# A nanobody against a helical DUF465 protein

A lone arginine stands among the many glutamates of a mostly helical site on the DUF465 domain-containing protein from Candidatus Schekmanbacteria. This site is the target for a nanobody, a single antibody domain with three binding loops, CDR1 to CDR3. All structures and effects on binding described here come from computation, and none has been measured.

Target sequence: MEDIESLIKTLKSQNEEYRNLEKSHKEYEEQLRELDKIRYPSPEETIEINRIKKLKLQGKDRMESILNEFKRKLETSRA

Starting nanobody: QVQLVETGGGLVQAGGSLRLSCAASGSTSSIRAMGWFRQAPGKEREFVATINLIDGYTYYADSVKGRFTISRDNGKNMVYLQMHSLKPEDTAIYYCAAGKIFIRESSGNVDYWGQGTQVTVSS

Backbone model:
């Protein structure tokens, strides 16, 4: 409980990029929820859906990379 | 309800520059995209440029790429269209547009329109 949640809380207090990525991730989820209401999306709607999905994935991958780097730094400092 | 007010239109010589502004007011948290369309005399309204207010993505009509730049302020209430290298064929009424989800090329995703501002490019 305190391991990952505490780690993320500490990371968010120290890392503006991570905070901004998390905010964007939530916003992309909201956009996709709205677009998902469309039963038969047009070509333009399909392009936008795919663009937002790609941005969401890229942001999540970056967030995980930042978290993993942070973990590695903490493990090294404890050695 | 969102209100859009355009400013900055006018008369300019070919090769000149002009900057249009659009101020959004009212329920502006409901909009996720803003953009510009234009309508020349005797023609249908056509797409010019759009900006996604969430991620800053911009998209331009081919006819204005490299000459026009759409941008926004940090508050998401102001959108600008910087126009360079203006040509007589850019003469039109320019309309600010806003969308609750997105705007790309179709006006069908536009939820709110401004009243328009005239841009006239003389040779």
């Amino acid at each position: 409980m305190e391991d990952i949640e505490s780690l993320i809380k500490t990371l968010k207090s120290q890392n503006e990029e991570y905070r901004n990525l998390e905010k964007s991730h939530k916003e992309y989820e909201e956009q996709l929820r709205e677009l998902d209401k469309i039963r038969y999306p047009s070509p333009e709607e399909t392009i936008e859906i795919n663009r937002i999905k790609k941005l969401k994935l890229q942001g999540k991958d970056r967030m995980e990379s930042i978290l993993n780097e942070f973990k590695r730094k903490l493990e090294t400092s404890r050695a | 309800q969102v209100q859009l007010v355009e400013t900055g239109g006018g008369l300019v010589q070919a090769g000149g520059s002009l900057r249009l502004s659009c101020a959004a007011s009212g329920s502006t948290s409901s909009i996720r995209a803003m953009g510009w369309f234009r309508q020349a005399p005797g023609k249908e309204r056509e797409f010019v440029a759009t900006i996604n207010l969430i991620d800053g993505y911009t998209y331009y009509a081919d006819s204005v790429k490299g000459r026009f730049t759409i941008s926004r302020d940090n508050g998401k209430n102001m959108v600008y269209l910087q126009m360079h290298s203006l040509k007589p064929e850019d003469t039109a009424i320019y309309y600010c547009a806003a969308g609750k989800i997105f705007i790309r090329e179709s006006s069908g995703n536009v939820d709110y329109w401004g009243q328009g501002t005239q841009v006239t490019v003389s040779s």

Residues are numbered sequentially along each chain, without an antibody numbering scheme. Those of the target are labelled as such, and all others belong to the nanobody. Each variant is built on the current lead, the best design so far, and compared with it.

## The CDR3 and CDR2 loops

Asparagine in place of Arg104, with histidine in place of Ser106, leaves the predicted hold on the target far looser. In the starting design, Arg104 lies against target Glu44, and Ser106 makes a backbone hydrogen bond to the same residue. The variant cannot be placed reliably on the target. Removing a positive charge beside a glutamate is one plausible cause, and the starting design remains the lead.

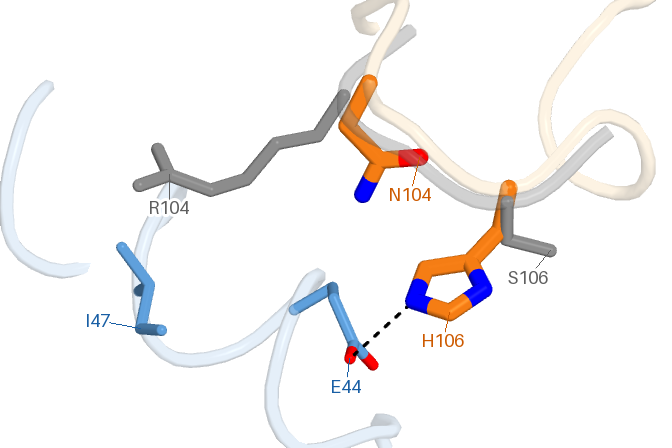
Asparagine replaces Arg104 and histidine replaces Ser106 near target Glu44 and Ile47, with old side chains gray, new ones orange and target residues blue. These views use one predicted model apiece and draw its polar contacts as dashes; the text goes by what most predictions agree on, which may be fewer bonds.

The predicted effect of valine in place of Ile54 and glutamine in place of Tyr57 is stronger binding. Valine keeps isoleucine's contact with target Glu27, while glutamine only grazes target Arg51, where tyrosine used to rest. Elsewhere, Arg32 gains a salt bridge to target Glu34 and Arg104 gains one to target Glu48, though it also nears the like charge of target Arg51. The smaller CDR2 side chains may let the other loops settle differently. Both mutations enter the lead.

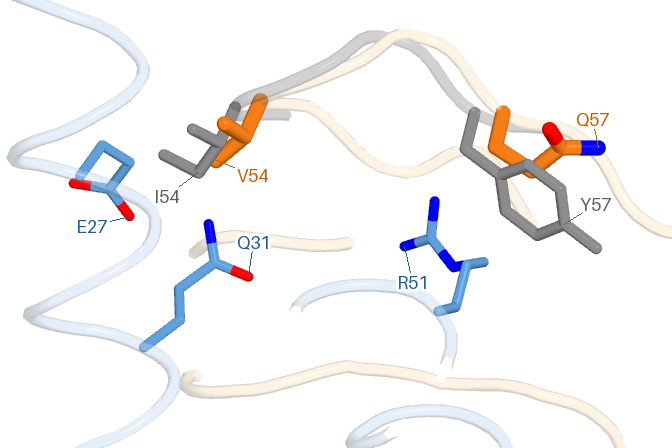
Valine replaces Ile54 and glutamine replaces Tyr57 near target Glu27, Gln31 and Arg51.

For tryptophan in place of Tyr59 and leucine in place of Phe102, predicted binding is higher. Tyr59 only brushed target Arg51, whereas the larger indole lies against target Ile47 and Glu48 and hydrogen-bonds to the latter. Leu102 keeps no stable contact, giving up phenylalanine's place against target Leu35, Glu44, Glu45 and Glu48. The nanobody repositions: the recently gained salt bridges disappear, and Asn52 hydrogen-bonds to target Gln31 and Glu48. Both mutations are carried forward.

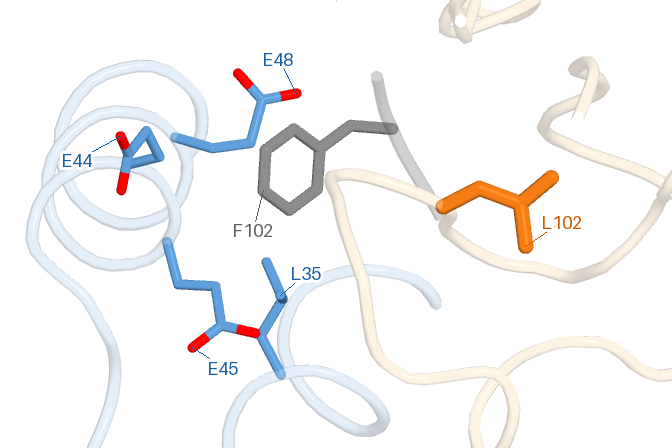
Leucine replaces Phe102, shown with target Leu35, Glu44, Glu45 and Glu48.

In a word, the prediction for histidine in place of Trp59 and asparagine in place of Ile103 is worse, and by a wide margin. In the lead, Trp59 covers target Ile47 and Glu48, while Ile103 in CDR3 rests on target Glu44, Glu45 and Glu48. No dependable complex emerges for the variant. Both mutations remove nonpolar surface, which may matter even here because glutamate has a hydrocarbon stem beneath its charge. Neither is kept.

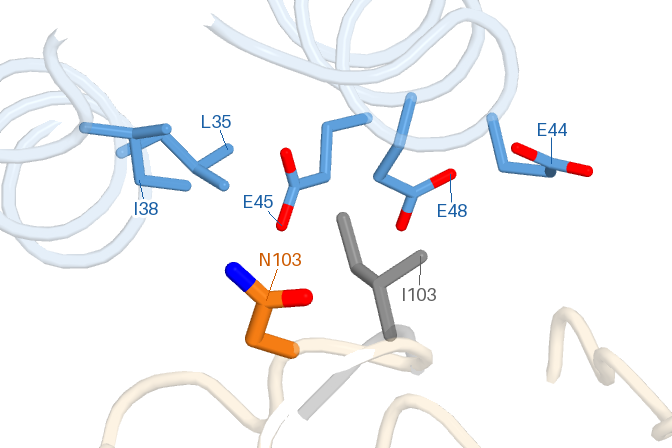
Asparagine replaces Ile103 near target Glu44, Glu45 and Glu48, with the variant laid onto the earlier design's pose.

## CDR1 and the loops beside it

Introduced into the lead, glycine in place of Arg32 and isoleucine in place of Arg104 are a major predicted setback. Arg32 in CDR1 forms salt bridges with target Glu27 and Glu30, and Arg104 now forms one with target Glu44. The variant has no convincing binding position, perhaps because it loses charge pairing at both ends of the acidic site at once. The lead is unchanged.

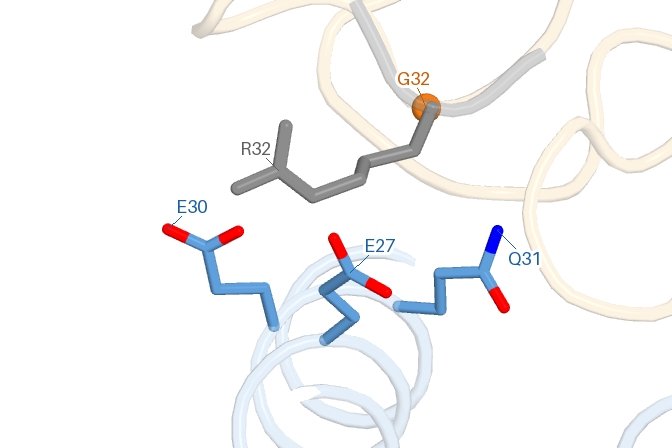
Glycine replaces Arg32 near target Glu27, Glu30 and Gln31, with the variant laid onto the earlier design's pose.

Tyrosine in place of Arg32, with leucine in place of Asn109, tightens the modelled hold. Tyrosine gives up arginine's salt bridges but lies along target Glu27, Glu30 and Gln31 and hydrogen-bonds to Glu30. Position 32 therefore seems not to require a positive charge. In CDR3, Asn109 only skimmed target Glu34, and leucine lightly touches both that residue and target Ile38. The share due to each mutation is unknown, and both join the lead.

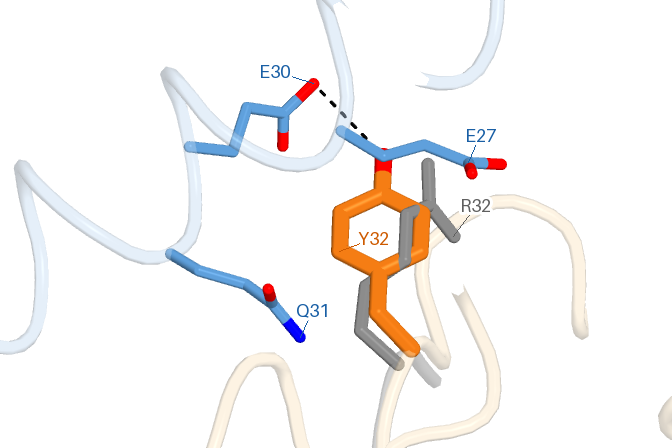
Tyrosine replaces Arg32 beside target Glu27, Glu30 and Gln31.

With serine in place of Val54 and arginine in place of Ile103, the expected effect is much weaker binding. Valine sits against target Ser24, Glu27 and Tyr28; serine keeps the Tyr28 contact and hydrogen-bonds to target Glu27 and Gln31. Ile103 nestles against target Leu35, Glu45 and Glu48, but arginine only grazes the first two and forms no salt bridge. Asn52, Asp55 and Trp59 also lose contacts. The new hydrogen bonds apparently cannot make up for the disrupted fit, and the variant is dropped.

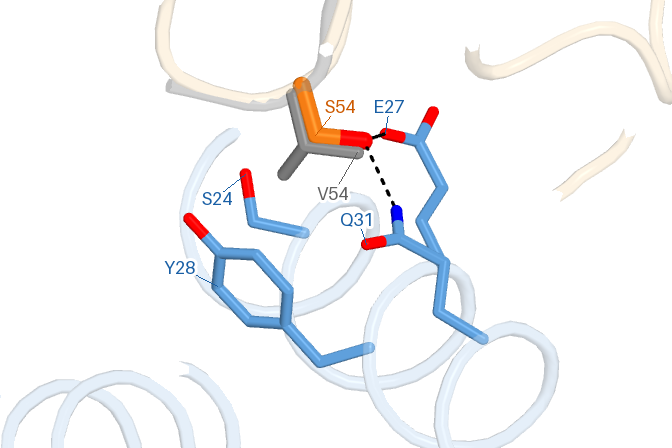
Serine replaces Val54 among target Ser24, Glu27, Tyr28 and Gln31.

For phenylalanine in place of Leu102, a return to the starting residue, computed binding is higher. Neither side chain has a lasting contact with the target in this arrangement, and Ile103 loses touch with target Leu35, so the contacts do not explain the gain. Phe102 enters the lead. The result suggests that the earlier improvement owed more to Trp59 than to the leucine that accompanied it.

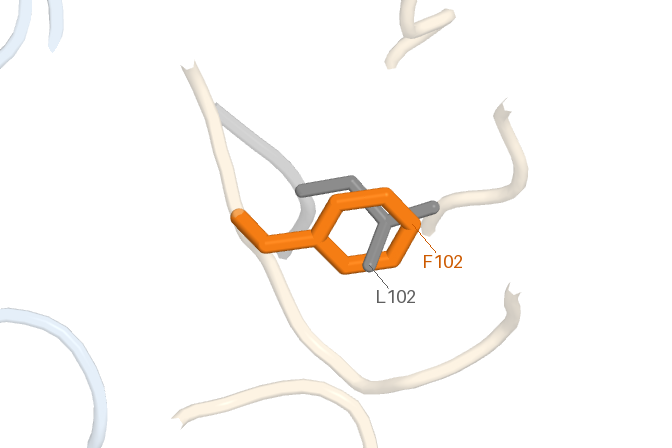
Phenylalanine replaces Leu102, with no target residue close enough to be drawn.

Histidine in place of Tyr32 and arginine in place of Ile101 are best summed up as far worse in the prediction. Tyr32 supplies its ring and its hydrogen bond to target Glu30, while Ile101 in CDR3 fits against target Gln31, Glu34 and Leu35. The variant's position on the target is unresolved. Histidine has a shorter reach than tyrosine, and arginine would bring a charge next to a leucine, so either could be responsible. The lead stands.

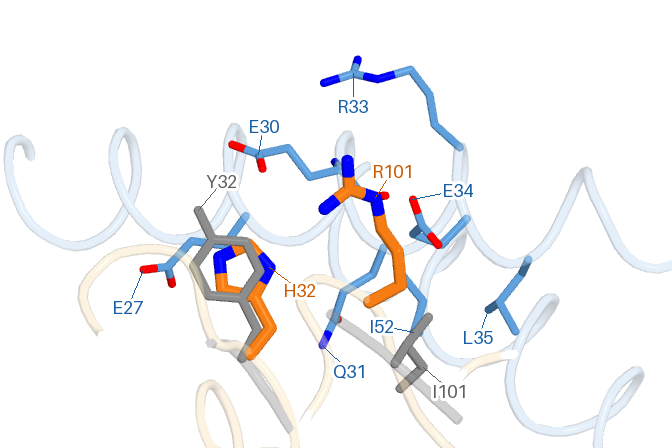
Arginine replaces Ile101 and histidine replaces Tyr32 near target Glu30, Gln31, Glu34 and Leu35, with the variant laid onto the earlier design's pose.

Introduced together, leucine in place of Tyr32 and serine in place of Gln57 are a large setback for predicted binding. Leucine cannot reproduce tyrosine's side-chain hydrogen bond to target Glu30. Serine may be too short to reach target Arg51, against which Gln57 now rests. With no trustworthy structure for this complex, both explanations remain inferences, and neither mutation is retained.

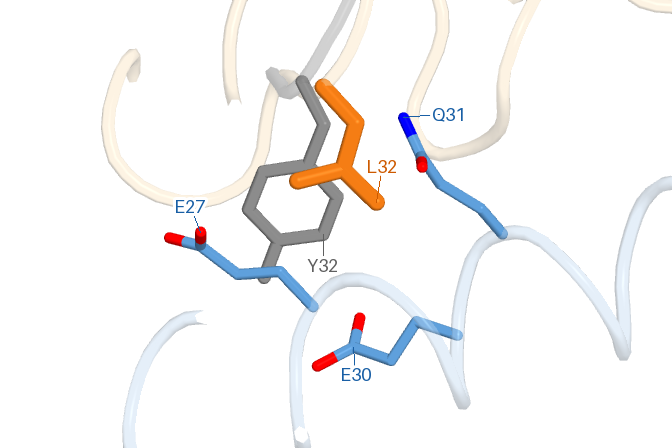
Leucine replaces Tyr32 near target Glu27, Glu30 and Gln31, with the variant laid onto the earlier design's pose.

## The polar contacts around target Gln31

Glutamine in place of Asn52, with histidine in place of Ile103, loosens the expected hold considerably. Asn52 in CDR2 links target Gln31 and Glu48 through hydrogen bonds, a geometry that an extra methylene could upset. Histidine puts a polar ring where isoleucine meets target Glu45 and Glu48. The variant finds no reliable placement and is set aside. Every polar replacement for Ile103 so far has fared poorly, though always alongside another mutation.

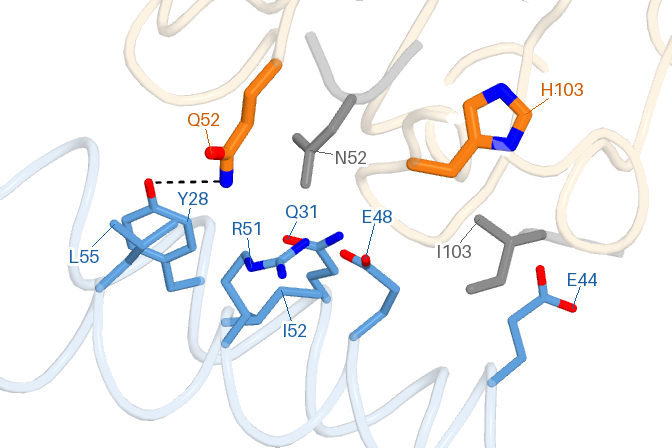
Glutamine replaces Asn52 and histidine replaces Ile103 near target Gln31, Glu44, Glu48 and Arg51.

The computed effect of histidine in place of both Lys100 and Arg104 is far weaker binding. Lys100 in CDR3 runs along target Glu30 and Glu34, with a salt bridge to Glu30 and a backbone hydrogen bond to target Gln31. Arg104 pairs with target Glu44. Histidine is shorter and mostly uncharged at neutral pH, so it probably sustains neither salt bridge. The modelled complex is uncertain, and the lead keeps both residues.

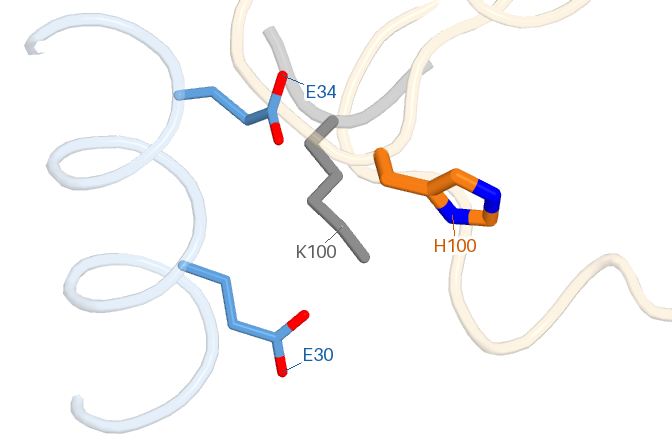
Histidine replaces Lys100 near target Glu30 and Glu34, with the variant laid onto the earlier design's pose.

For phenylalanine in place of Tyr32 and arginine in place of Lys100, predicted binding is much lower. Phenylalanine lies against target Glu30, Gln31 and Glu34 but lacks the hydroxyl for a hydrogen bond. Arginine keeps the charge yet loses the salt bridge, only brushing target Gln31 and Glu34. Target Glu30 thus loses both polar partners, a plausible cause of the decline, and Asn52 and Trp59 lose contacts too. Even this chemically conservative pair is discarded.

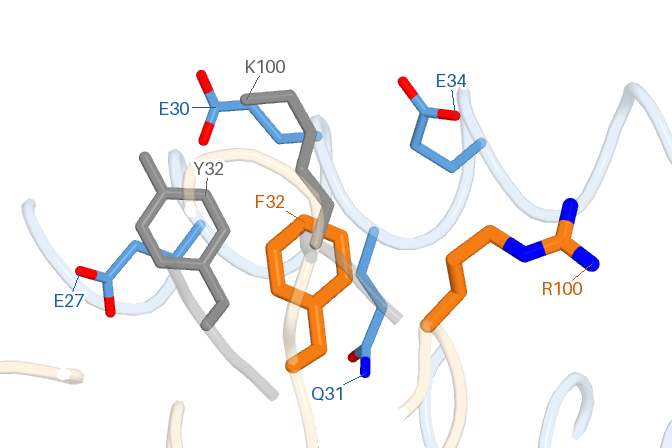
Phenylalanine replaces Tyr32 and arginine replaces Lys100 near target Glu27, Glu30, Gln31 and Glu34.

## The patch around target Leu35 and Ile38

Summed up briefly, the forecast for phenylalanine in place of Ile101 is much worse. Isoleucine sits against target Gln31, Glu34 and Leu35, whereas the ring reaches target Leu35, Ile38, Glu45, Glu48 and Ile49. The nanobody moves, Tyr32 loses target Glu27 and Glu30, and Arg104 approaches the like charge of target Arg51. This single mutation suggests that a broader local contact can cost more than it gains when it displaces the rest of the interface. Ile101 stays.

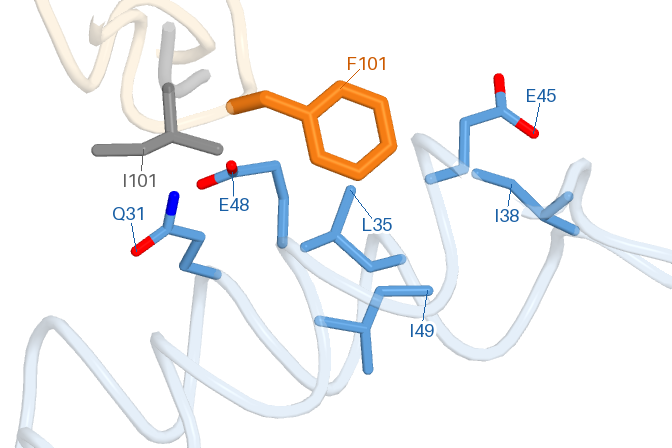
Phenylalanine replaces Ile101 near target Leu35, Ile38, Glu45, Glu48 and Ile49, with the old nanobody laid onto the new pose.

Brought into the lead, histidine in place of Tyr32 and phenylalanine in place of Leu109 are a severe setback for modelled binding. Histidine again removes the tyrosine that hydrogen-bonds to target Glu30. Leu109 now rests against target Lys37 and Ile38, where a rigid ring might fit less easily. No credible complex is available to separate these possibilities, and the lead is retained.

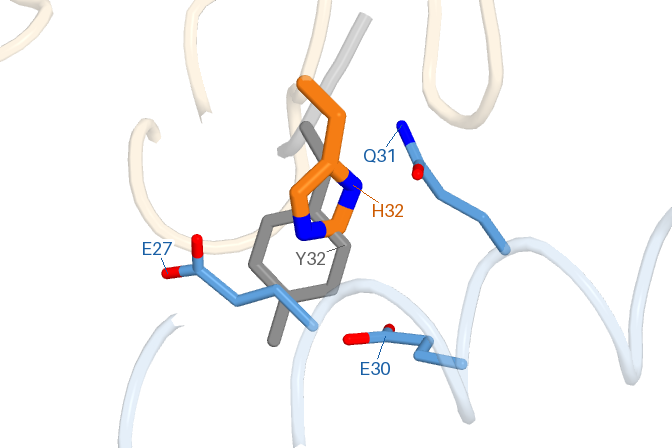
Histidine replaces Tyr32 beside target Glu27, Glu30 and Gln31.

Alanine in place of Val54, with proline in place of Ile101, leaves the predicted hold far looser. Alanine offers less surface to target Ser24, Glu27 and Tyr28. Proline removes the branched side chain that meets target Leu35 and also constrains the CDR3 backbone. Either might explain why the variant has no well-defined placement, and neither is adopted.

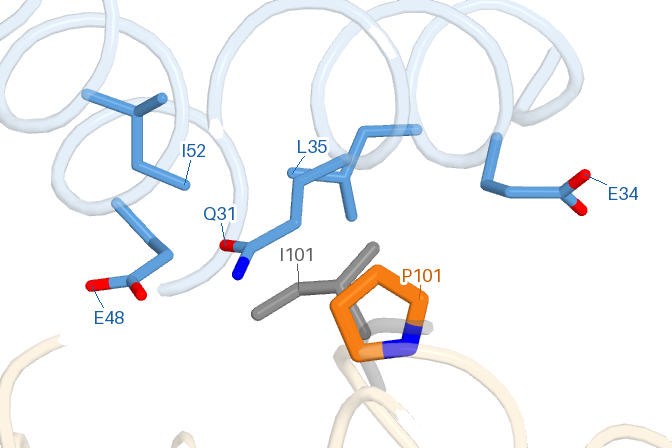
Proline replaces Ile101 near target Gln31, Glu34 and Leu35.

The predicted effect of threonine in place of Asp55 and phenylalanine in place of Ile101 is much weaker binding. Asp55 in CDR2 touches and hydrogen-bonds to target Tyr28, and it forms a salt bridge with target Arg51 that neutral threonine cannot make. The variant cannot be positioned with confidence and is not kept. Because Phe101 already fares badly alone, this result says little about Asp55 itself.

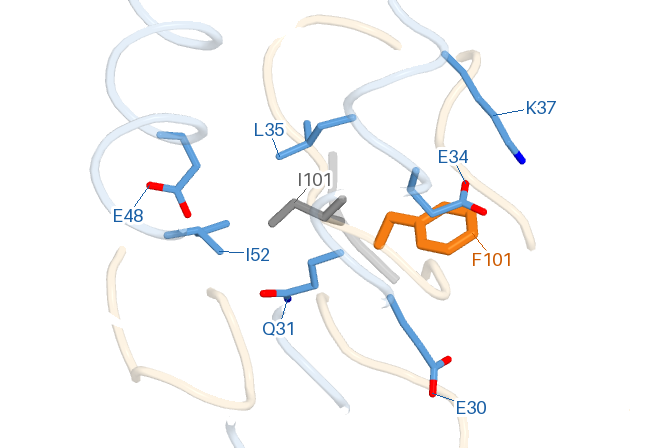
Phenylalanine replaces Ile101 near target Gln31, Glu34 and Leu35, with the variant laid onto the earlier design's pose.

## What the target wants from a binder

The best design overall is the lead obtained by restoring Phe102. It differs from the start by Tyr32, Val54, Gln57, Trp59 and Leu109. It is predicted to bind far better, and its modelled interface is a confident one.

Final nanobody: QVQLVETGGGLVQAGGSLRLSCAASGSTSSIYAMGWFRQAPGKEREFVATINLVDGQTWYADSVKGRFTISRDNGKNMVYLQMHSLKPEDTAIYYCAAGKIFIRESSGLVDYWGQGTQVTVSS

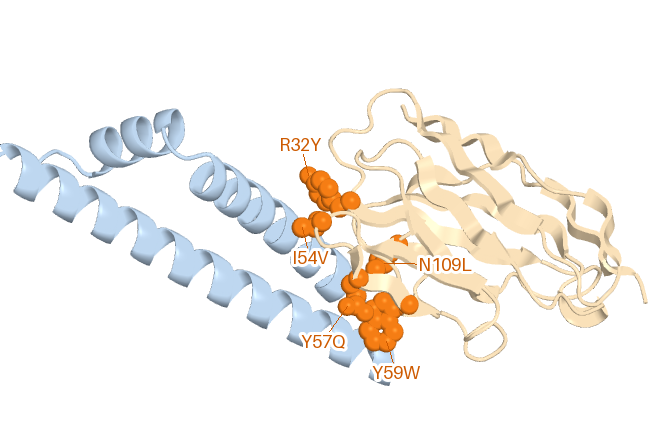
The whole final complex, with the target pale blue, the nanobody pale orange and the side chains that differ from the start as orange spheres.

The predictions favor aromatic side chains that also form hydrogen bonds: Tyr32 at target Glu30 and Trp59 at target Glu48. They favor branched nonpolar residues along the helices, with Val54 against target Tyr28, Ile101 against target Leu35, Ile103 against target Glu45 and Glu48, and Leu109 against target Ile38. Phenylalanine is preferred to leucine at 102, although it makes no steady contact.

The favored design also places its charges precisely. Lys100 pairs with target Glu30, Arg104 with target Glu44, and the untested framework residue Lys76 with target Glu27. Asp55 answers the lone arginine, target Arg51, which Gln57 also touches, while Asn52 links target Gln31 and Glu48.

The predictions argue most directly against a phenyl ring at 101. More tentatively, since the mutations came in pairs, they disfavor polar residues at 103, smaller ones than valine at 54, loss of the tyrosine hydroxyl at 32, and replacement of Lys100 or Arg104. Acidic as this site is, the predictions favor close nonpolar fit and well-placed polar partners over simply adding positive charge.